Our target was a PD(D/E)XK endonuclease domain-containing protein from a Candidatus Bathyarchaeota archaeon, possibly just one domain of it. The site comprised an exposed strand edge and an adjoining hydrophobic surface, bordered by charged loops.

The target sequence was: MPTIRNTRGIDIIASKENKTINIQVKTNSYGKTKYPLSEENENLVSDRLYYVFVTLKERTERPDFYIVPSKFVADYIKKTHEHWATLPPKVQKETYEGASKDEIVSKRRKSKLRRFPNYVGEMLTEFKDFKINNYRDRWDLLE

We began with this 89-residue minibinder: GARPSSPPSALEWTVAISRSRRGRTRPAVFVVNEAGFREELPEYIEFFILFEEDNPEDAREVLENRLSPDNVDFLKEFLKEWDDDDDDE

Structure prediction before any mutation:
Amino acid sequence: MPTIRNTRGIDIIASKENKTINIQVKTNSYGKTKYPLSEENENLVSDRLYYVFVTLKERTERPDFYIVPSKFVADYIKKTHEHWATLPPKVQKETYEGASKDEIVSKRRKSKLRRFPNYVGEMLTEFKDFKINNYRDRWDLLE
Amino acid sequence: GARPSSPPSALEWTVAISRSRRGRTRPAVFVVNEAGFREELPEYIEFFILFEEDNPEDAREVLENRLSPDNVDFLKEFLKEWDDDDDDE
Repeated sequence: MPTIRNTRGIDIIASKENKTINIQVKTNSYGKTKYPLSEENENLVSDRLYYVFVTLKERTERPDFYIVPSKFVADYIKKTHEHWATLPPKVQKETYEGASKDEIVSKRRKSKLRRFPNYVGEMLTEFKDFKINNYRDRWDLLE
Repeated sequence: GARPSSPPSALEWTVAISRSRRGRTRPAVFVVNEAGFREELPEYIEFFILFEEDNPEDAREVLENRLSPDNVDFLKEFLKEWDDDDDDE
């Protein structure tokens, strides 16, 4: 029986001669389309650091894997979070009742949760052509 | 390639995988050639994700059915450690 625990991280360090590659593995469950990240990931940037995003499938099906450079992930989640905070909420929440627009924006800006991908990315010219599937099985990026 | 008794050559990858959110869990360290690094890394990642999710039976399936036997002897030791921990409960 699979059990989801609060210990979810896998870190990989691969070294060959003078090359070092660091990998952050982020996993979601089948049927999910987003990987939760945090505000701290906005600062986790290196030419030698990559994310491997994984979607586990049910039973024996091979997972989906997406390999993405850390700089892209960091820039993306920072800019999409900032823009997202200014948009009208898609989901009505009781915590927003009675709050002004400025109060809602302030609460959303303070959130430490980041999402990759984020629906907001299609609204930003810089990211409108991004599709996570362009990174599917891009193990060749690990140089 | 399993971990050799001598230092790895310049043509081999040393791979260390850690389960970072479990505190001081020991890393798995192994040496693979270029093909093992490029072609089997997804299966190594899946194996360790299944350990993080406390699913040793599916991890065993990956080990036995999807990884090259030549590259996986050290992973069998992780499965033995898992089984031993369950027996102590």

Nothing was measured experimentally; all structures and binding effects were computed predictions. The binder paired a strand with target residues G9 to S15 and laid its first helix across target I12, F65 and W139. A script chose the mutations. Residues belong to the binder unless I assign them to the target.

The first mutant combined S18T and F51L. S18 made a backbone hydrogen bond with target D11, while F51, in the first helix, had no lasting contact. With both mutations, predicted binding came out stronger than at the start, and they were kept. T18 preserved the pairing, L51 stayed unengaged, and S20 lost a hydrogen bond to target D11. Threonine's preference for strands may have helped, but neither mutation was tested alone.

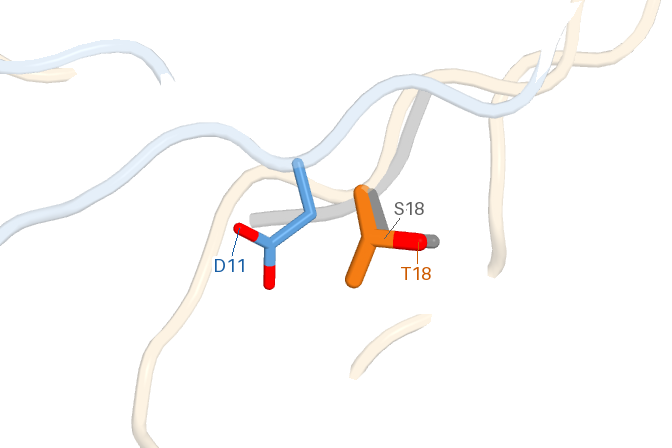
S18T beside target D11, with the old side chain gray, the new one orange and the target blue. Only one of the repeated predictions is pictured each time, with dashes for its possible hydrogen bonds; a bond that most other predictions lack is treated as absent in the text.

Next came R38G, in the first helix, where arginine hydrogen-bonded to the backbone of target L142. Engineered into the best design so far, it greatly loosened predicted binding. Glycine made no stable contact, and other losses included the E34 salt bridge to target K16. The arginine probably anchored this part of the helix.

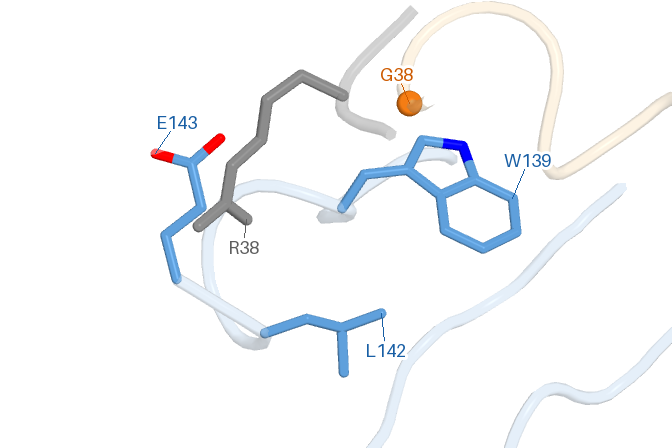
R38G with target W139, L142 and E143.

R19I changed a strand residue that only grazed target G9 and I10. In this mutant, predicted recognition was about equal to that of the best design so far. Isoleucine grazed the same pair, suggesting that this side chain contributed little.

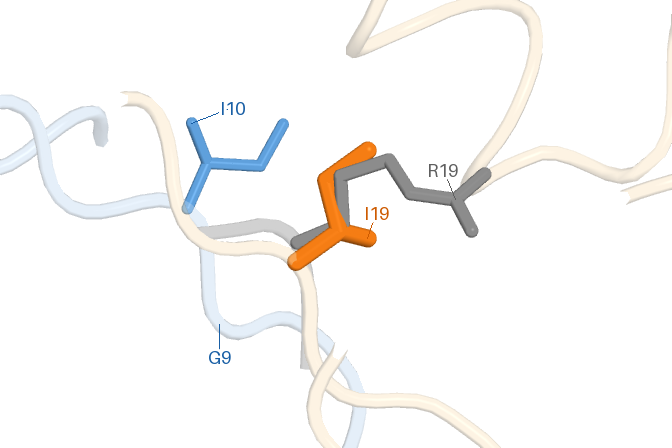
R19I with target G9 and I10.

A10Q and D58W came together. Loop residue A10 rested against target E17, and D58, in the second helix, brushed target R59. With both in place, the binder was predicted to underperform the best design so far. W58 settled against target R59, which also gained a salt bridge from E61, but Q10 largely left target E17, and E34 approached the like-charged target E143. Those costs may have outweighed the gains.

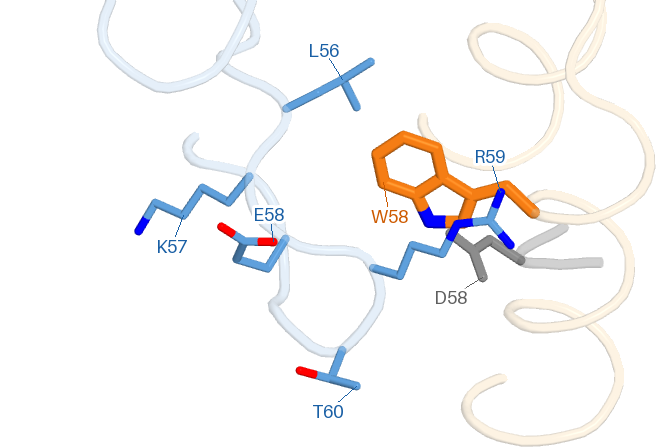
D58W with target residues L56 to T60.

L41K and E43D altered the first helix, where L41 lay against target W139 and E43 had no regular partner. Modelled with the target, this mutant seemed a far weaker binder, and it could not be placed reliably. Putting a charge into a hydrophobic contact was the likely problem, although E43D may have contributed.

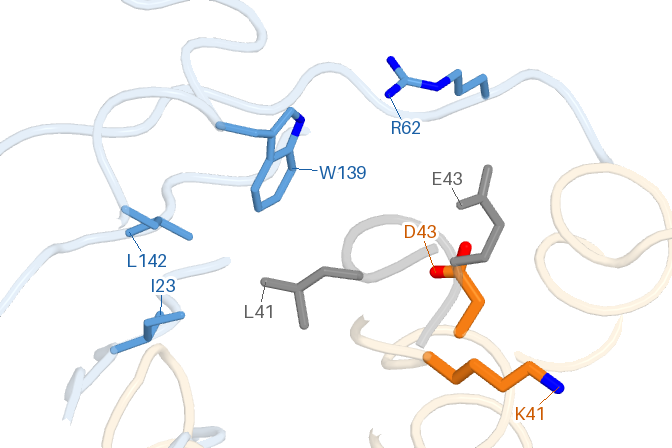
L41K and E43D laid onto the earlier pose, with target I23, R62, W139 and L142.

W13K replaced a strand tryptophan spanning target A14, S15, K16, K19 and I21. With lysine, computed binding came out far weaker than for the best design so far. No dependable binding arrangement emerged, presumably because a slender, charged chain could not replace the broad ring.

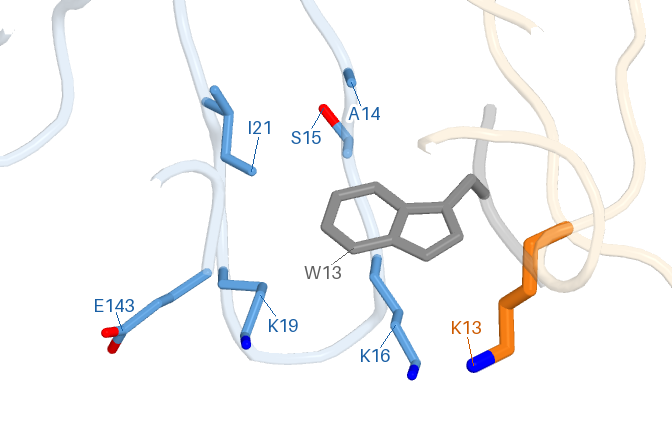
W13K laid onto the earlier pose, with target A14, S15, K16, K19, I21 and E143.

P42G removed a first-helix proline nestled against target F65 and W139. Introduced into the best design so far, it tightened predicted binding and was carried forward. Glycine scarcely reached those rings, but F37 gained contact with target L142 and E43 formed a salt bridge with target R62, while I49 left target V25. Removing proline may have let the helix seat itself better.

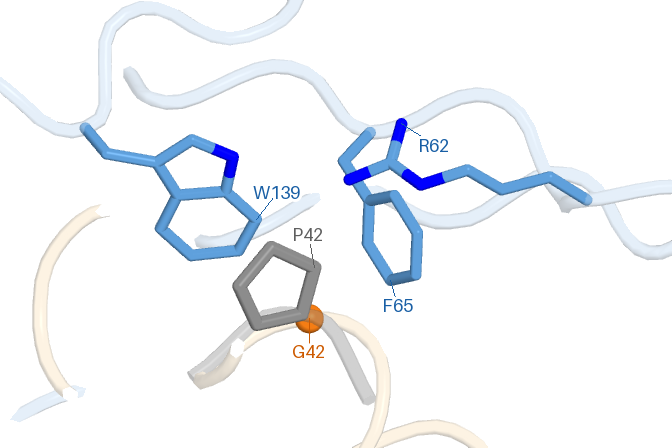
P42G with target R62, F65 and W139.

E12Q neutralized a loop residue that skimmed target S15 and K16. In this mutant, predicted recognition was essentially unchanged. Glutamine stayed just as peripheral, so the charge probably mattered little, though S20 gained a backbone hydrogen bond with target G9.

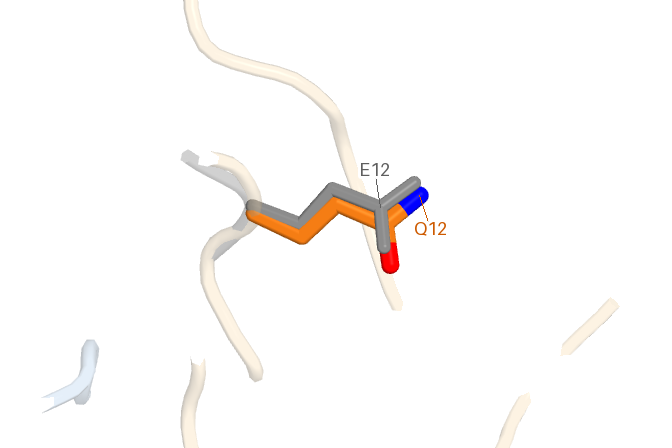
E12Q, with no target residue close enough to draw.

R38G was then tried in the G42 background, where arginine formed a salt bridge with target E143. With glycine in place, the modelled binder underperformed the best design so far. G38 merely brushed target W139, and F37 lost contact with target A14 and L142, again suggesting an anchoring role for arginine.

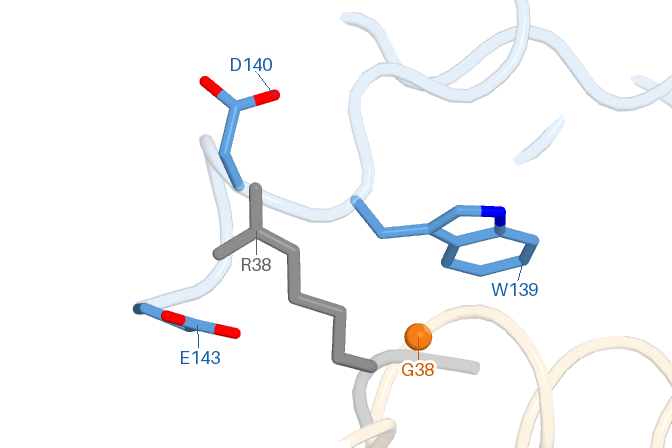
R38G with target W139, D140 and E143.

N55R changed a loop residue with no persistent target contact. Modelled in the complex, the mutant seemed a stronger binder and became the best design so far. R55 hydrogen-bonded to the backbone of target K57 and R59. Arginine probably reached carbonyl oxygens that asparagine could not, even on a loop bearing positive charges.

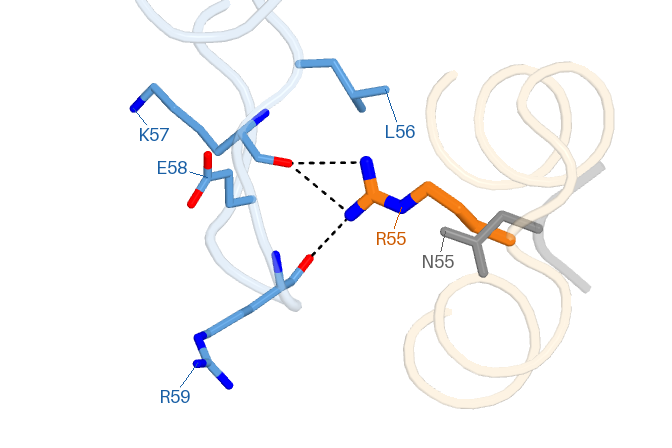
N55R with target L56, K57, E58 and R59.

R22N was paired with D58E. Loop residue R22 had no steady partner, and D58 lightly touched target R59 and T60. With these mutations, predicted binding came out about the same. N22 remained free, while the longer E58 lay more fully against both target residues, to no evident benefit.

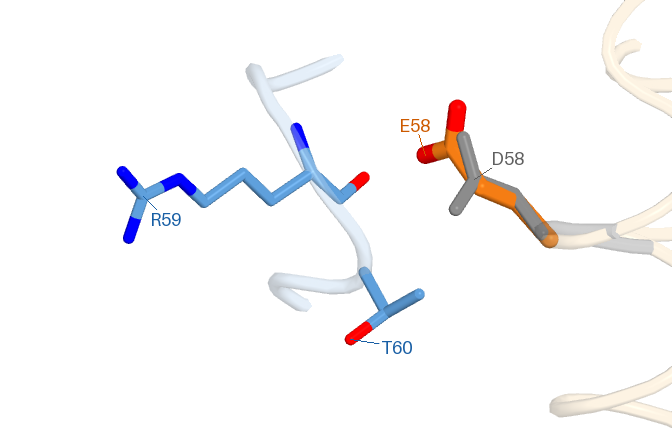
D58E with target R59 and T60.

E12D and E61D shortened two acids: E12 skimmed target S15 and K16, and E61, in the second helix, leaned on target T60. Engineered into the best design so far, the pair preserved predicted binding. D12 kept its glancing contacts and D61 lost its partner, suggesting that this contact was dispensable.

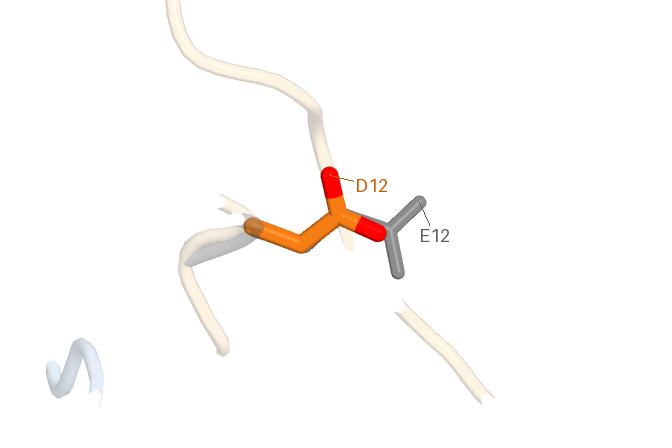
E12D, with no target residue near enough to show.

R38G returned with R55 present, the original arginine now hydrogen-bonding to the backbone of target W139 and L142. In this mutant, predicted recognition was poorer than in the best design so far. Glycine only grazed target W139, and E43 lost its bridge to target R62. Lost hydrogen bonds and a more flexible helix could both have contributed.

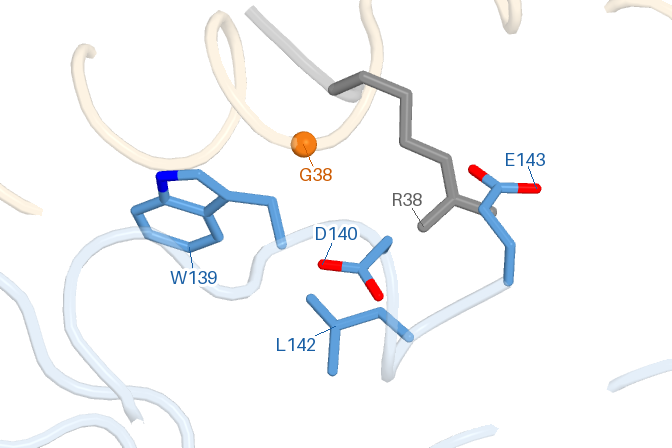
R38G with target W139, D140, L142 and E143.

R38Q and E43Q neutralized that same arginine and the glutamate paired with target R62. With both in place, the binder was predicted to fall far short of the best design so far. Q38 lay against target W139 and hydrogen-bonded to target E143, but the bonds to the backbone vanished, and Q43 found no partner. Both charges may have mattered, though their shares could not be separated.

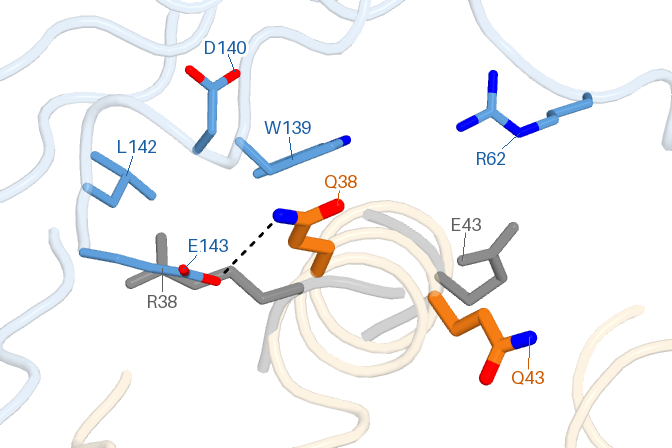
R38Q and E43Q with target R62, W139, D140, L142 and E143.

E52Q changed a first-helix residue lacking any regular contact. Modelled with the target, it seemed no different as a binder. Q52 rested on target R8 and hydrogen-bonded to its backbone, perhaps merely replacing bonds to water.

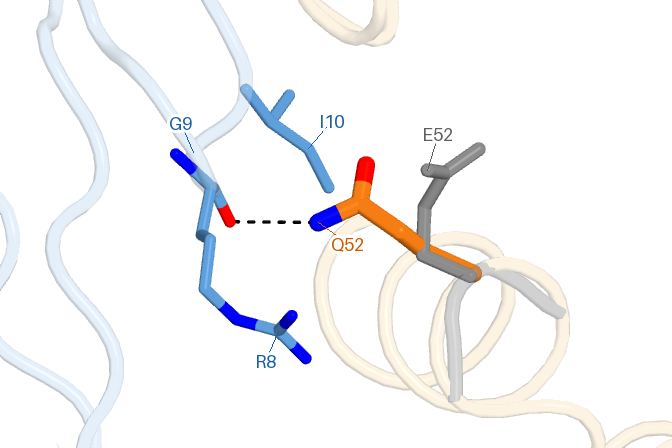
E52Q with target R8, G9 and I10.

T18S and G42P restored two starting residues. T18 paired with the backbone of target D11, and G42 hardly reached target F65 and W139. With these reversions, computed binding came out weaker than for the best design so far. Serine kept the pairing and proline regained the rings, but R38 lost its bond to target W139 and E43 its bridge to target R62. That fitted the idea that proline hindered the seating of the helix, although serine may have contributed.

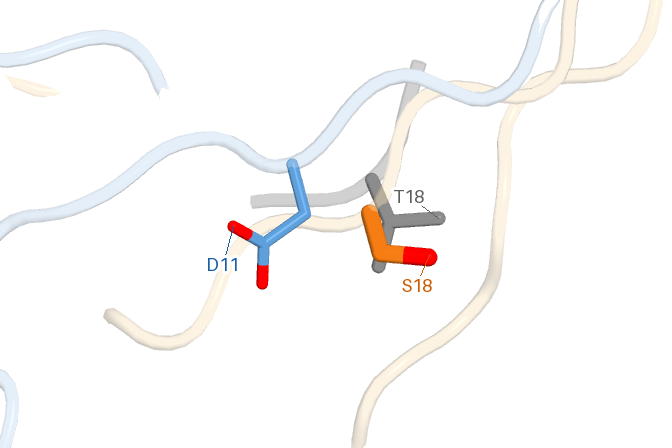
T18S with target D11.

E53K reversed a first-helix charge that formed a salt bridge with target R8. Built into the best design so far, it preserved predicted binding. Lysine lay against target L56 instead, possibly compensating for the lost bridge.

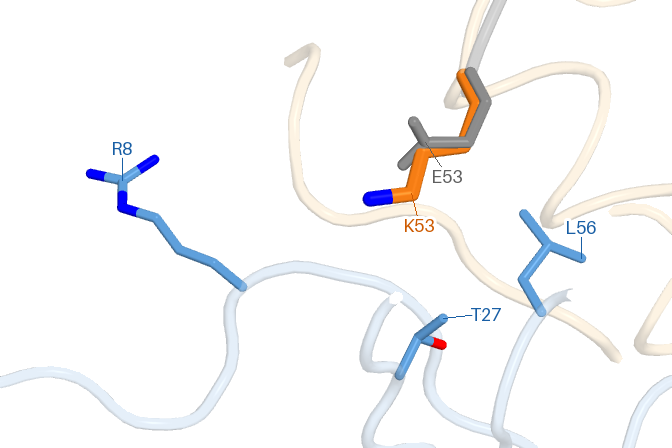
E53K with target R8, T27 and L56.

E34Y and R55Q replaced the first-helix glutamate paired with target K16 and the arginine bonded to the backbone of target K57 and R59. In this mutant, predicted recognition was far poorer. Y34 turned to target E143, Q55 made no lasting contact, and R38 lost its bonds to the target backbone. Losing several polar anchors together was the likely cause.

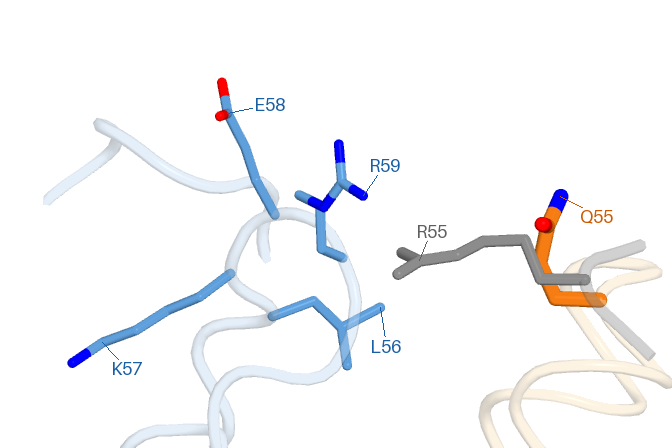
R55Q with target L56, K57, E58 and R59.

Y44L changed a first-helix tyrosine with no consistent target contact. With leucine in place, the modelled binder greatly underperformed the best design so far. L44 was equally unengaged, so direct contacts did not explain this. R38 lost its bonds to the target backbone, hinting that tyrosine supported the binder's own shape.

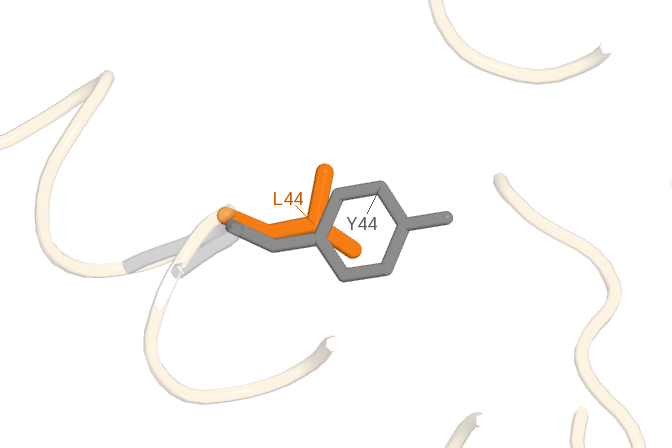
Y44L, with no target residue close enough to draw.

The overall best design carried S18T, P42G, F51L and N55R. It was predicted to bind far better than the starting design, with a confidently modelled interface.

Its sequence was: GARPSSPPSALEWTVAITRSRRGRTRPAVFVVNEAGFREELGEYIEFFILLEEDRPEDAREVLENRLSPDNVDFLKEFLKEWDDDDDDE

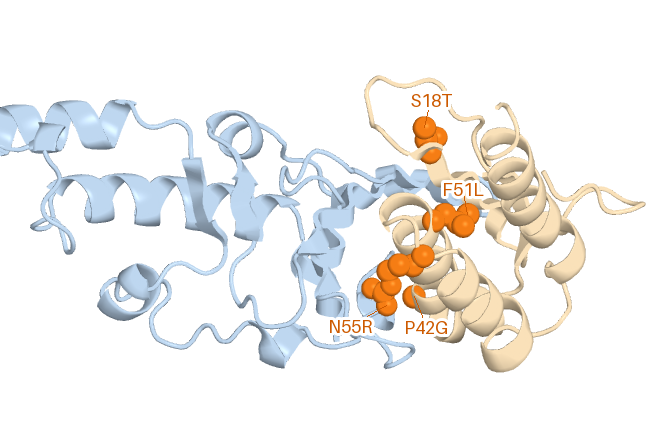
The final complex, with the target pale blue, the binder pale orange and the changed side chains as orange spheres.

So what did this target want? The predictions favored a strand paired with target G9 to S15, with a broad aromatic side chain at binder position 13. Beside it, they favored a helix presenting hydrophobic F37, L41, I45 and I49 to the surface around target I12, F65 and W139, with glycine rather than proline at 42. Around that core, they favored arginines at 38 and 55 reaching the target backbone, and probably acids at 34 and 43 facing target K16 and R62, though those acids were only changed alongside other residues.

The predictions argued against lysine at 13 and probably at 41, against removing R38, and against trading Y44 for leucine, despite its lack of target contact. Peripheral positions such as 12, 19, 52 and 53 tolerated the substitutions tried, without predicted gain.